Client: The target is a response regulatory domain-containing protein from Acidobacteriota: MSTRPRRDRPLVLIVDDDLASRELLASYLEPEGYAVVIVSSGTAAIEEARRLLPDLVVTDVLMPGHGGLQTLFVLRNMPETSEIPAIVVSGISPRILDLMPAAAYLVKPVERQKFVETVLNCLNFPSAKKPDRLPH

The starting antibody Fv, numbered sequentially along each chain, is: VH: QVQLVQSEAEVKKPGSSVKVSCKASGGSPDFDIISWVRQAPGQGLEWMGGIIPMYDVANYAQKFQGRVTITADKSTSTAYMELSSLRSEDTAVYYCARNDGNGFVSFGRMLAYWGQGTLVTVSS VL: DIQMTQSPSSLSASVGDRVTITCRASQSISLLLNWYQQKPGKAPKLLIYAASTLQSGVPSRFSGSGSGTDFTLTISSLQPEDFATYYCQQGYSRYLTFGQGTKVEIK

In silico complex, binder last:
Amino acid sequence: MSTRPRRDRPLVLIVDDDLASRELLASYLEPEGYAVVIVSSGTAAIEEARRLLPDLVVTDVLMPGHGGLQTLFVLRNMPETSEIPAIVVSGISPRILDLMPAAAYLVKPVERQKFVETVLNCLNFPSAKKPDRLPH
Amino acid sequence: QVQLVQSEAEVKKPGSSVKVSCKASGGSPDFDIISWVRQAPGQGLEWMGGIIPMYDVANYAQKFQGRVTITADKSTSTAYMELSSLRSEDTAVYYCARNDGNGFVSFGRMLAYWGQGTLVTVSS
Amino acid sequence: DIQMTQSPSSLSASVGDRVTITCRASQSISLLLNWYQQKPGKAPKLLIYAASTLQSGVPSRFSGSGSGTDFTLTISSLQPEDFATYYCQQGYSRYLTFGQGTKVEIK
């Protein structure tokens, strides 16, 4: 059973196949003192999450091959990663969060202040337990 | 078209082990969970555990922790459940079941596809 | 473990009756509840997933509702082929659990 690393700087794993999007999100977080790891696929996200045990995952919903939703499903079924909170980012506002226990849901385009605030909230409340319905 | 075909019924002595196979025809999506559910005569359904074959990640119900091992062989699309230290109360039908590989619908961990069941009888 | 409690344990009803079965979770499971039908000698069959979504091929007389901790399966007009045992199951946790079952007998 993995023991999560103790960290001075929270580690955020960003999963997004769009180069501009993931670089933008990283640029929002690095000045805030977070360590950021970026991957462009669900397969890489699963591998890096197992290796690094990040404090938070930020993933896009739609990616080629392994979608962000399927990636989160796998992570939630692994004992070592199942408690890592996740933020889901989408270009649309579907009611998929009722079916997916994510810590938060953000609609693209993602605004810096809202994103940074959401990340801080998720890191302060890292439980995998989610409310029945997330506010929008 | 997904079909789950299980190995044939077995009669076992107390203290022995049983290994039940579950072969998926038509392949399995990479993110499916193969679950094992048993049902003693006249009793309800009891989840024993499940595995994500692609990552070799298994979870076990606490009641069975230490006695059950769930494995998968991706090359043959076959999952296995092995139950050790058999007792008479382990007499049951053992089902394998699979969720849908679609990540959206799979979050609820519904068991969409079921094998035909394998009767394991534990008697002296 | 998330415990799932069904009510009633059994019932008898006539063809055409409306039948209601309830399922209660020991903690919130959002909408992540599934319903199954099992006939004697057969594997269970998925009826409803995500609390209220009918599986393909399931007759529209079956419906599901609820969220959080309290869920209901309703058969609006019971048919002879609906004699079966019904199970709820939560998929919120990676440790799945079933309700104890509700046996529906046709009078």
């Amino acid at each position: 059973m993995s023991t999560r690393p103790r960290r001075d700087r929270p580690l955020v794993l960003i999963v997004d196949d769009d180069l501009a999007s993931r670089e933008l999100l990283a640029s929002y977080l690095e000045p805030e003192g977070y360590a950021v790891v970026i991957v462009s696929s669900g397969t890489a996200a699963i591998e890096e999450a197992r290796r690094l045990l990040p404090d938070l995952v930020v993933t896009d919903v739609l990616m080629p091959g392994h979608g962000g939703l399927q990636t989160l499903f796998v992570l939630r079924n692994m004992p070592e990663t199942s408690e890592i909170p996740a933020i889901v980012v989408s270009g649309i506002s579907p009611r998929i969060l009722d079916l997916m226990p994510a810590a938060a849901y953000l609609v693209k385009p993602v605004e810096r202040q809202k994103f940074v605030e959401t990340v801080l909230n998720c890191l302060n409340f890292p439980s995998a337990k989610k409310p029945d319905r997330l506010p929008h | 078209q997904v079909q789950l075909v299980q190995s044939e019924a077995e009669v076992k002595k107390p203290g022995s082990s049983v290994k039940v196979s579950c072969k998926a025809s038509g392949g399995s999506p990479d993110f499916d969970i193969i679950s094992w559910v048993r049902q003693a005569p006249g009793q309800g359904l009891e989840w024993m555990g499940g595995i994500i074959p692609m990552y070799d990640v298994a979870n076990y119900a606490q009641k069975f922790q230490g006695r059950v091992t769930i494995t998968a062989d991706k090359s043959t699309s076959t999952a296995y459940m092995e139950l050790s230290s058999l007792r008479s109360e382990d007499t049951a039908v053992y089902y394998c079941a699979r969720n849908d590989g679609n990540g959206f619908v799979s979050f609820g961990r519904m068991l969409a596809y079921w094998g035909q069941g394998t009767l394991v009888t534990v008697s002296s | 473990d998330i415990q799932m409690t069904q009510s009633p344990s059994s019932l008898s009803a006539s063809v055409g009756d409306r039948v209601t079965i309830t399922c209660r979770a020991s903690q919130s499971i959002s909408l992540l509840l599934n319903w199954y039908q099992q006939k004697p000698g057969k594997a269970p069959k998925l009826l409803i997933y995500a609390a209220s979504t009918l599986q393909s091929g399931v007759p529209s007389r079956f419906s599901g509702s609820g969220s959080g901790t309290d869920f209901t399966l309703t058969i609006s007009s019971l048919q002879p082929e609906d004699f079966a045992t019904y199970y709820c199951q939560q998929g919120y946790s990676r440790y799945l659990t079933f309700g104890q079952g509700t046996k529906v007998e046709i009078k």

Consultant: Every structure and binding effect here is computed, not measured.

Client: The first step is heavy Ile33→Thr + Ser106→Thr. Both original residues rest against target Phe73. Does this leave binding intact?

Consultant: Yes, predicted binding is essentially untouched, and the start remains the running best. Thr106 keeps its contact, while the smaller Thr33 only grazes the ring. Heavy Ile52 now reaches target Phe73 and Val74, perhaps compensating.

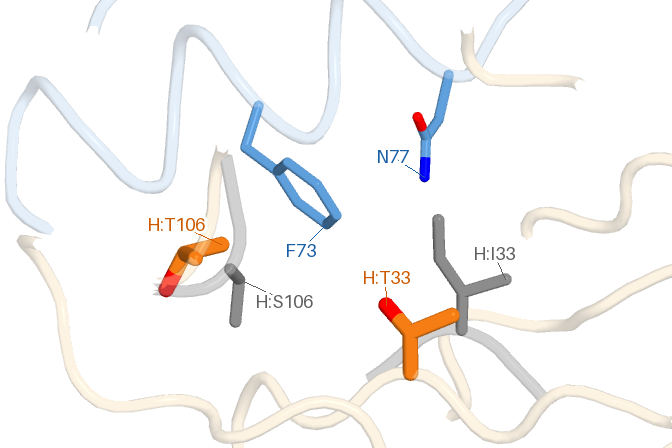
Heavy Ile33→Thr + Ser106→Thr near target Phe73 and Asn77, with old side chains gray, new ones orange and target residues blue. Here and below, any dashes link polar atoms that lie close in one sampled model; the text goes by what most predictions agree on, which may be fewer bonds.

Client: Heavy Arg109 hydrogen-bonds to target Asn77 near the like-charged Arg76, and light Leu32 touches target Leu99. Would heavy Arg109→Tyr + light Leu32→Phe bind any differently?

Consultant: Yes, far more weakly in the prediction, with no reliable placement on the target. Either ring may be too bulky, but I can't separate them.

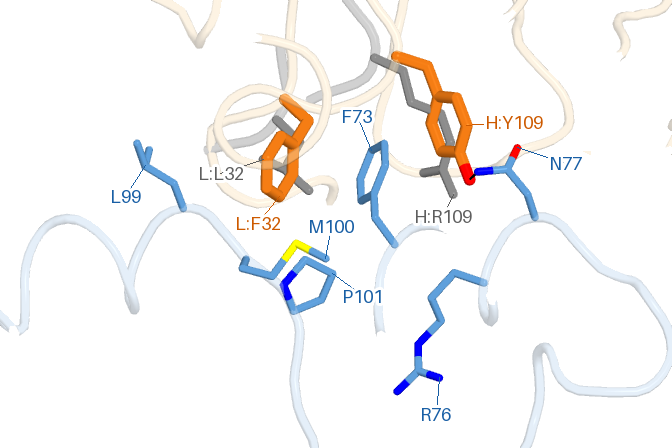
Heavy Arg109→Tyr + light Leu32→Phe, with target Phe73, Arg76, Asn77 and Leu99.

Client: Heavy Gly103 skims target Gln70, and heavy Phe104 lies against target Leu69, Ile96 and Leu99. With Gly103→Thr + Phe104→Leu, is binding tightened or loosened?

Consultant: Tightened, by the look of the model, making this the running best. Thr103 meets target Leu69 and Gln70, while Leu104 keeps Ile96 and Leu99. The pair may fit this largely hydrophobic patch better, and replacing glycine may steady CDR-H3.

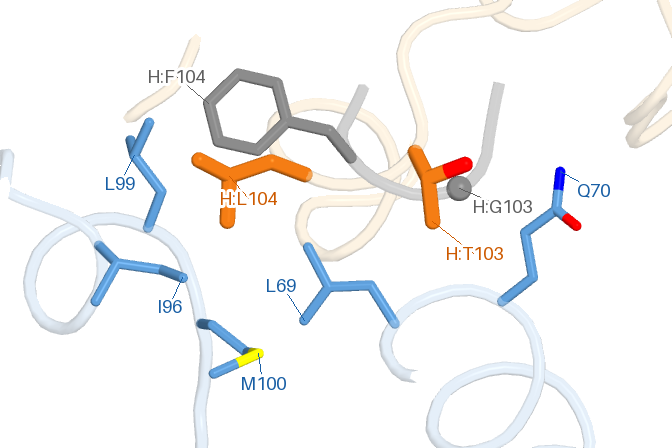
Heavy Gly103→Thr + Phe104→Leu, with target Leu69, Gln70, Ile96 and Leu99.

Client: Light Ser30 has no stable contact now, and light Arg94 leans on target Asn77 and Pro79. Does Ser30→Arg + Arg94→Lys leave binding intact?

Consultant: No, it severely impairs predicted binding, and no dependable pose emerges. Lysine keeps the charge but lacks arginine's flat guanidinium group. That might matter, though neither mutation is isolated.

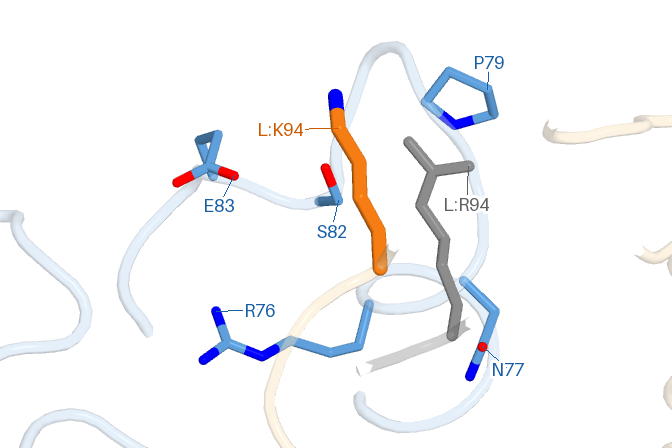
Light Arg94→Lys, with target Asn77, Pro79 and Ser82.

Client: Heavy Leu104 touches target Ile96 and Leu99, heavy Arg109 engages target Phe73 and Asn77, and light Leu31 has no regular partner. Would heavy Leu104→Ile + Arg109→Pro + light Leu31→Lys change binding?

Consultant: Yes, it is predicted to be much weaker, and the binder shifts. Ile104 leaves its hydrophobic partners, Pro109 loses the hydrogen bond, and Lys31 finds nothing. Heavy Phe107 also loses target Phe73. Proline and the β-branched isoleucine may distort the loop.

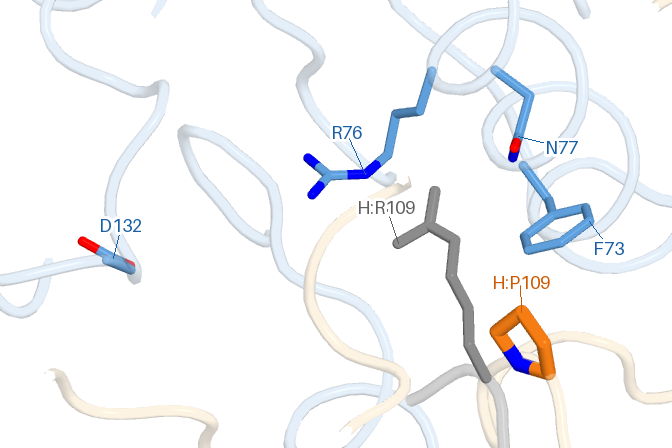
Heavy Arg109→Pro, with target Phe73, Arg76 and Asn77.

Client: Heavy Phe31 sits against target Gln70 and Phe73. Does Phe31→Tyr tighten or loosen binding?

Consultant: Seemingly neither, in the prediction, so it isn't kept. The ring holds the same neighbors, and its hydroxyl apparently adds little here.

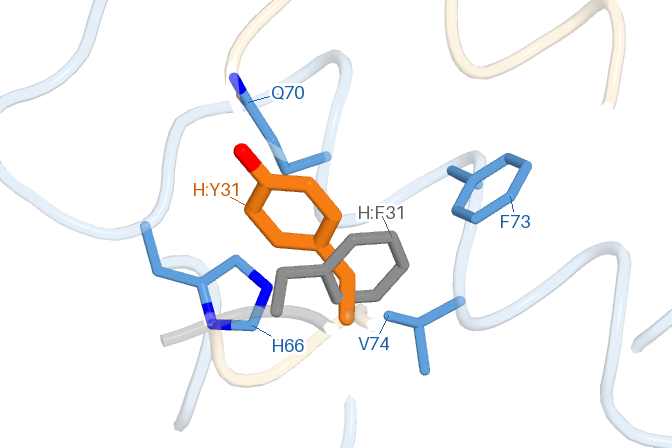
Heavy Phe31→Tyr near target Gln70 and Phe73, with the old binder laid onto the new pose.

Client: Heavy Arg109 contacts target Phe73 and Asn77, and light Arg94 contacts target Asn77 and Pro79. Does binding survive heavy Arg109→Val + light Arg94→Ile intact?

Consultant: No, modelled binding suffers and the pose moves. Ile94 keeps both contacts, but Val109 only brushes target Asn77, and heavy Asn59 loses its hydrogen bond to that residue's backbone. Losing these polar anchors probably hurts.

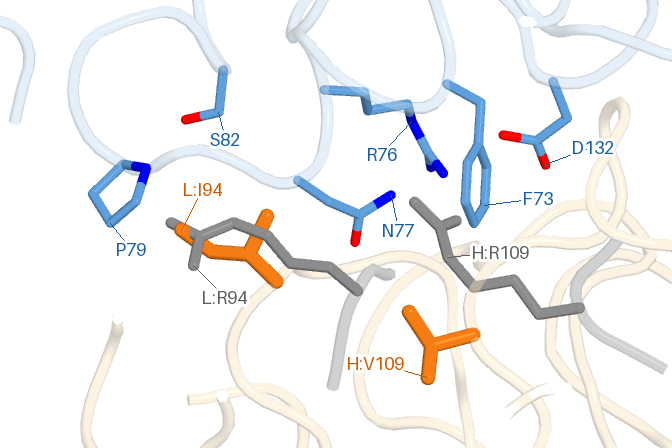
Heavy Arg109→Val + light Arg94→Ile, with target Phe73, Asn77 and Pro79.

Client: Heavy Phe107 nestles among target Leu69, Leu72, Phe73, Met100 and Pro101, while heavy Arg109 bonds to target Asn77. Would Phe107→Tyr + Arg109→Asn bind differently from the running best?

Consultant: No, essentially no differently in the model, and neither is kept. Tyr107 gives up target Leu72 and Pro101, but its backbone bonds to Arg76. Asn109 keeps both the Phe73 contact and the Asn77 bond, suggesting this position needs hydrogen bonding more than charge.

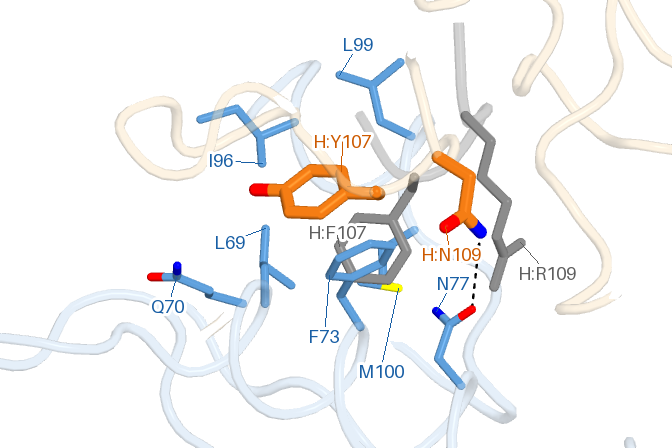
Heavy Phe107→Tyr + Arg109→Asn, with target Leu69, Phe73, Asn77 and Met100.

Client: Heavy Phe107 fills that hydrophobic pocket, and heavy Arg109 and light Arg94 both meet target Asn77. With heavy Phe107→Trp + Arg109→Ile + light Arg94→Lys, is binding tighter or looser?

Consultant: Much looser, the prediction suggests, with no trustworthy pose to inspect. Tryptophan adds bulk and isoleucine's side chain cannot hydrogen-bond. Both designs containing light Lys94 fare this badly, but it never appears alone.

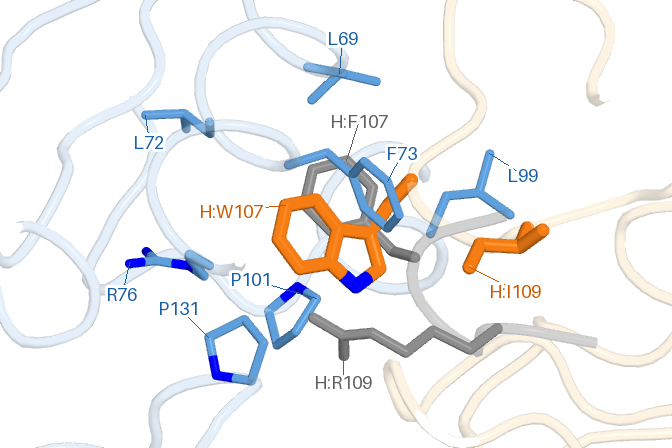
Heavy Phe107→Trp + Arg109→Ile, with target Leu69, Leu72, Phe73 and Pro101.

Client: In the heavy chain, Val57 touches target Asn77 and Met78, Thr103 touches Leu69 and Gln70, and Arg109 touches Phe73 and Asn77. Does Val57→Ile + Thr103→Gln + Arg109→Ser leave binding intact?

Consultant: No, it impairs computed binding. Ile57 retains only target Met78, Gln103 has no lasting contact, and Ser109 seems too short to reach Asn77. New light-chain contacts evidently don't make up the difference.

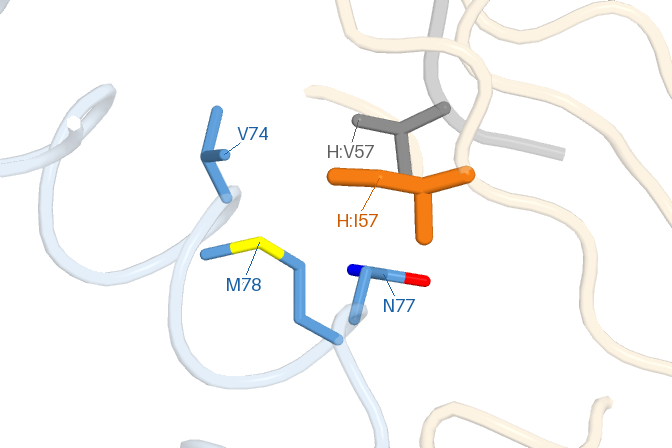
Heavy Val57→Ile, with target Val74, Asn77 and Met78.

Client: Light Ser93 just grazes target Asp132. Would Ser93→His make any difference?

Consultant: Essentially none is predicted, and the running best stands. His93 finds no consistent partner, so the position is probably peripheral.

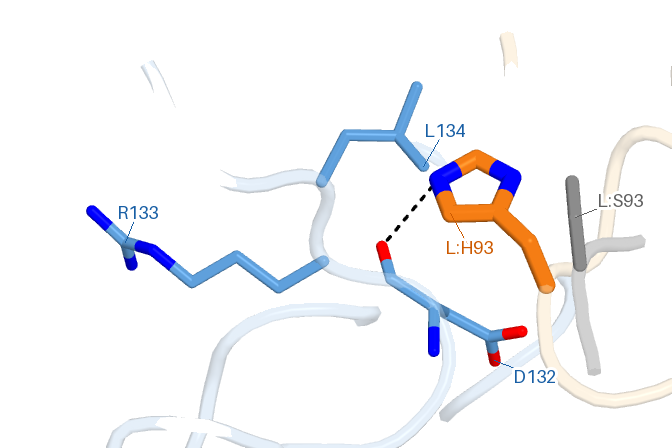
Light Ser93→His, with target Asp132, Arg133 and Leu134.

Client: Heavy Phe31 meets target Gln70 and Phe73, heavy Phe107 occupies its pocket, and light Tyr92 skims target Asp132. Does heavy Phe31→Asn + Phe107→Trp + light Tyr92→Asn tighten or loosen binding?

Consultant: It loosens it, going by the model. Both asparagines make only glancing contact, and Trp107 gains target Arg76 but loses Leu69 and Pro101. Less aromatic packing and a poorer pocket fit may both contribute.

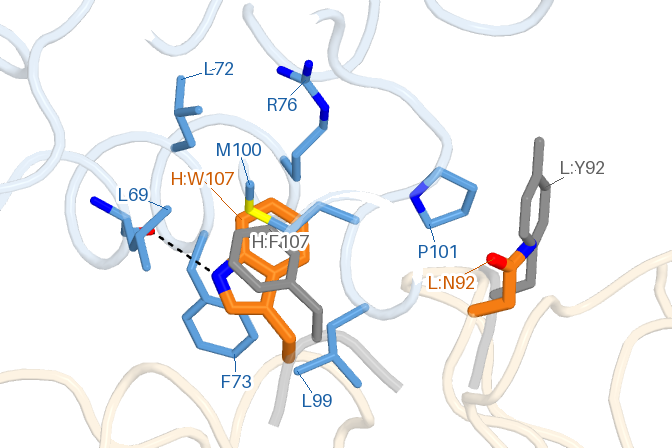
Heavy Phe107→Trp + light Tyr92→Asn, with target Leu69, Phe73, Arg76 and Pro101.

Client: Neither light Gln27 nor light Leu31 holds a regular contact. Does Gln27→Tyr + Leu31→Asp leave binding intact?

Consultant: No, predicted binding falls. Neither new residue engages the target, and heavy Arg109 even gains a salt bridge to target Asp132, so the contacts don't explain it.

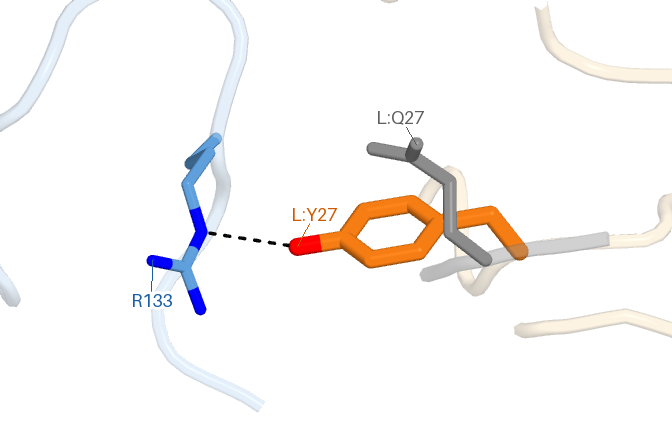
Light Gln27→Tyr, with target Arg133.

Client: Heavy Phe107 is surrounded by target Leu69, Leu72, Phe73, Met100 and Pro101. Would Phe107→Tyr alone bind any differently?

Consultant: Yes, more weakly, as modelled. Tyr107 hydrogen-bonds to the backbone of target Leu69 and Gln70 but loses Leu72 and Pro101. A hydroxyl probably suits this nonpolar pocket poorly, a cost that heavy Asn109 may have offset earlier.

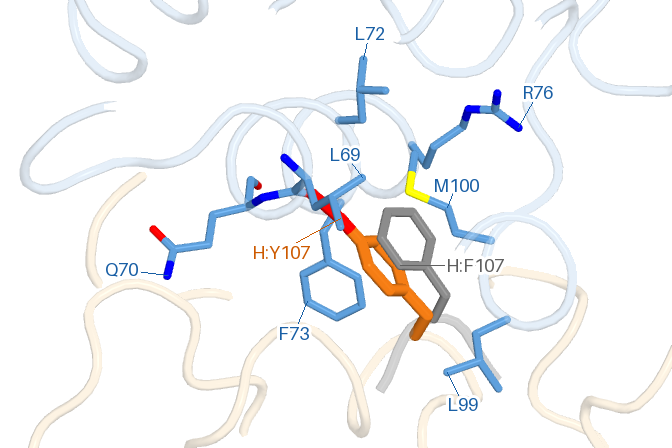
Heavy Phe107→Tyr, with target Leu69, Gln70, Leu72 and Phe73.

Client: Heavy Asn102 has no stable contact. With Asn102→Val, is binding tightened or loosened?

Consultant: Tightened, the prediction indicates, giving a new running best. Val102 packs against target Gln70 and Phe73, and its backbone bonds to Gln70, although heavy Thr103 loses its contacts. A compact nonpolar side chain likely covers this helix face better.

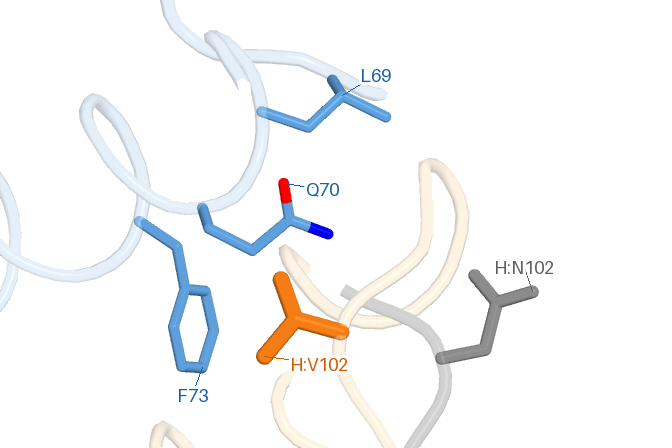
Heavy Asn102→Val near target Leu69, Gln70 and Phe73, with the old binder laid onto the new pose.

Client: Heavy Phe31 now touches target His66, Gln70 and Val74. Heavy Val105 grazes target Leu99, and light Ser30 grazes target Asp98. Does heavy Phe31→Tyr + Val105→Glu + light Ser30→Arg leave binding intact?

Consultant: Yes, and it improves predicted binding, so all three join the running best. Tyr31 hydrogen-bonds to target Thr43, and Glu105 forms a salt bridge with target Arg95. Arg30 bonds to target Tyr105 and the Leu97 backbone while lying against Asp98 and Pro101.

These polar links around the hydrophobic center plausibly help, though none earns individual credit. Heavy Tyr31 alone was neutral earlier, and light Arg30's success in this company casts more suspicion on light Lys94.

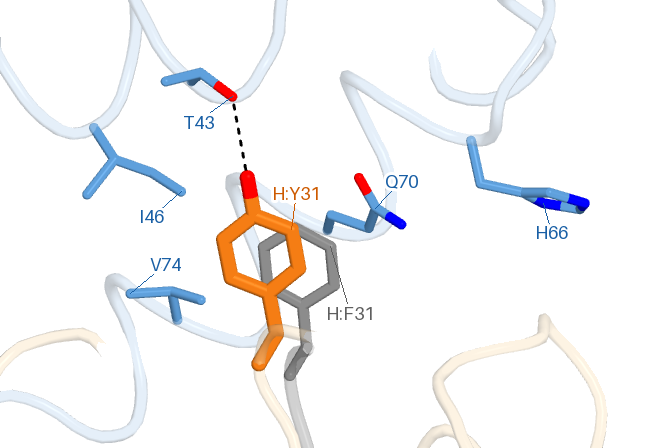
Heavy Phe31→Tyr, with target Thr43, Ile46, Gln70 and Val74.

Client: Heavy Ile52 touches target Asn77, and light Leu32 covers target Leu99 and Pro101. Would heavy Ile52→Leu + light Leu32→Lys bind differently?

Consultant: Yes, binding is expected to weaken. Leu52 moves to target Val74, and Lys32 bonds to the target's Leu99 backbone but loses Pro101. Heavy Glu105 also loses its salt bridge, and these losses probably outweigh a new one between light Arg30 and target Asp98.

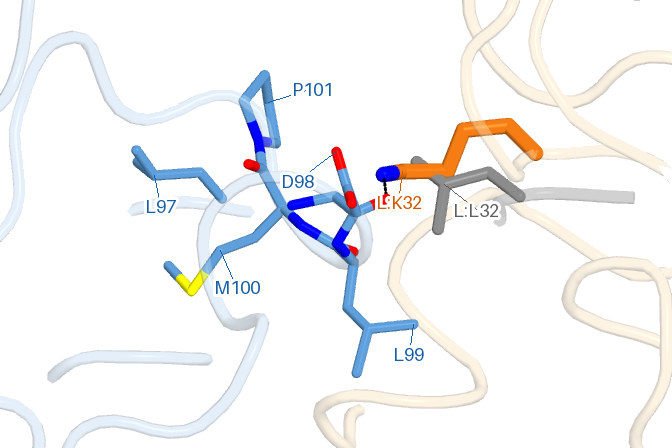
Light Leu32→Lys, with target Asp98, Leu99 and Pro101.

Client: Which design is best overall?

Consultant: The one with heavy Phe31→Tyr + Asn102→Val + Gly103→Thr + Phe104→Leu + Val105→Glu + light Ser30→Arg. It is predicted to bind far better than the start, with a confidently modelled interface: VH: QVQLVQSEAEVKKPGSSVKVSCKASGGSPDYDIISWVRQAPGQGLEWMGGIIPMYDVANYAQKFQGRVTITADKSTSTAYMELSSLRSEDTAVYYCARNDGVTLESFGRMLAYWGQGTLVTVSS VL: DIQMTQSPSSLSASVGDRVTITCRASQSIRLLLNWYQQKPGKAPKLLIYAASTLQSGVPSRFSGSGSGTDFTLTISSLQPEDFATYYCQQGYSRYLTFGQGTKVEIK

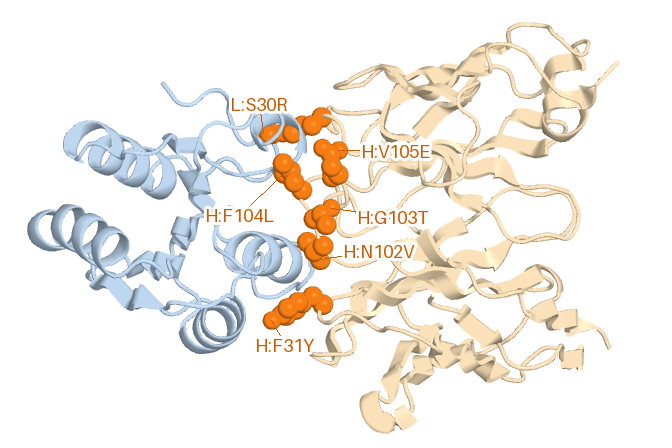
The whole final complex, with the target pale blue, the binder pale orange and side chains that differ from the start as orange spheres.

Client: What does this target want from a binder?

Consultant: The predictions favor a hydrophobic center: heavy Phe107 among target Leu69, Leu72, Phe73, Met100 and Pro101, flanked by heavy Val102 and Leu104, with light Leu32 over target Leu99. Heavy Ile33, Ile52, Tyr55 and Val57 extend the packing across the target's Phe73-to-Met78 stretch.

Around that, they favor polar partners: heavy Asn59 and Arg109 hydrogen-bonding to target Asn77, and light Arg94 by target Pro79 and Ser82. Heavy Tyr31, heavy Glu105 and light Arg30 are favored as a group, reaching target Thr43, Arg95 and Leu97 respectively.

They disfavor tyrosine alone at heavy 107. With less certainty, since these mutations came in combinations, they also disfavor tryptophan there, losing the Asn77 bond at heavy 109, and replacing light Arg94 or Leu32.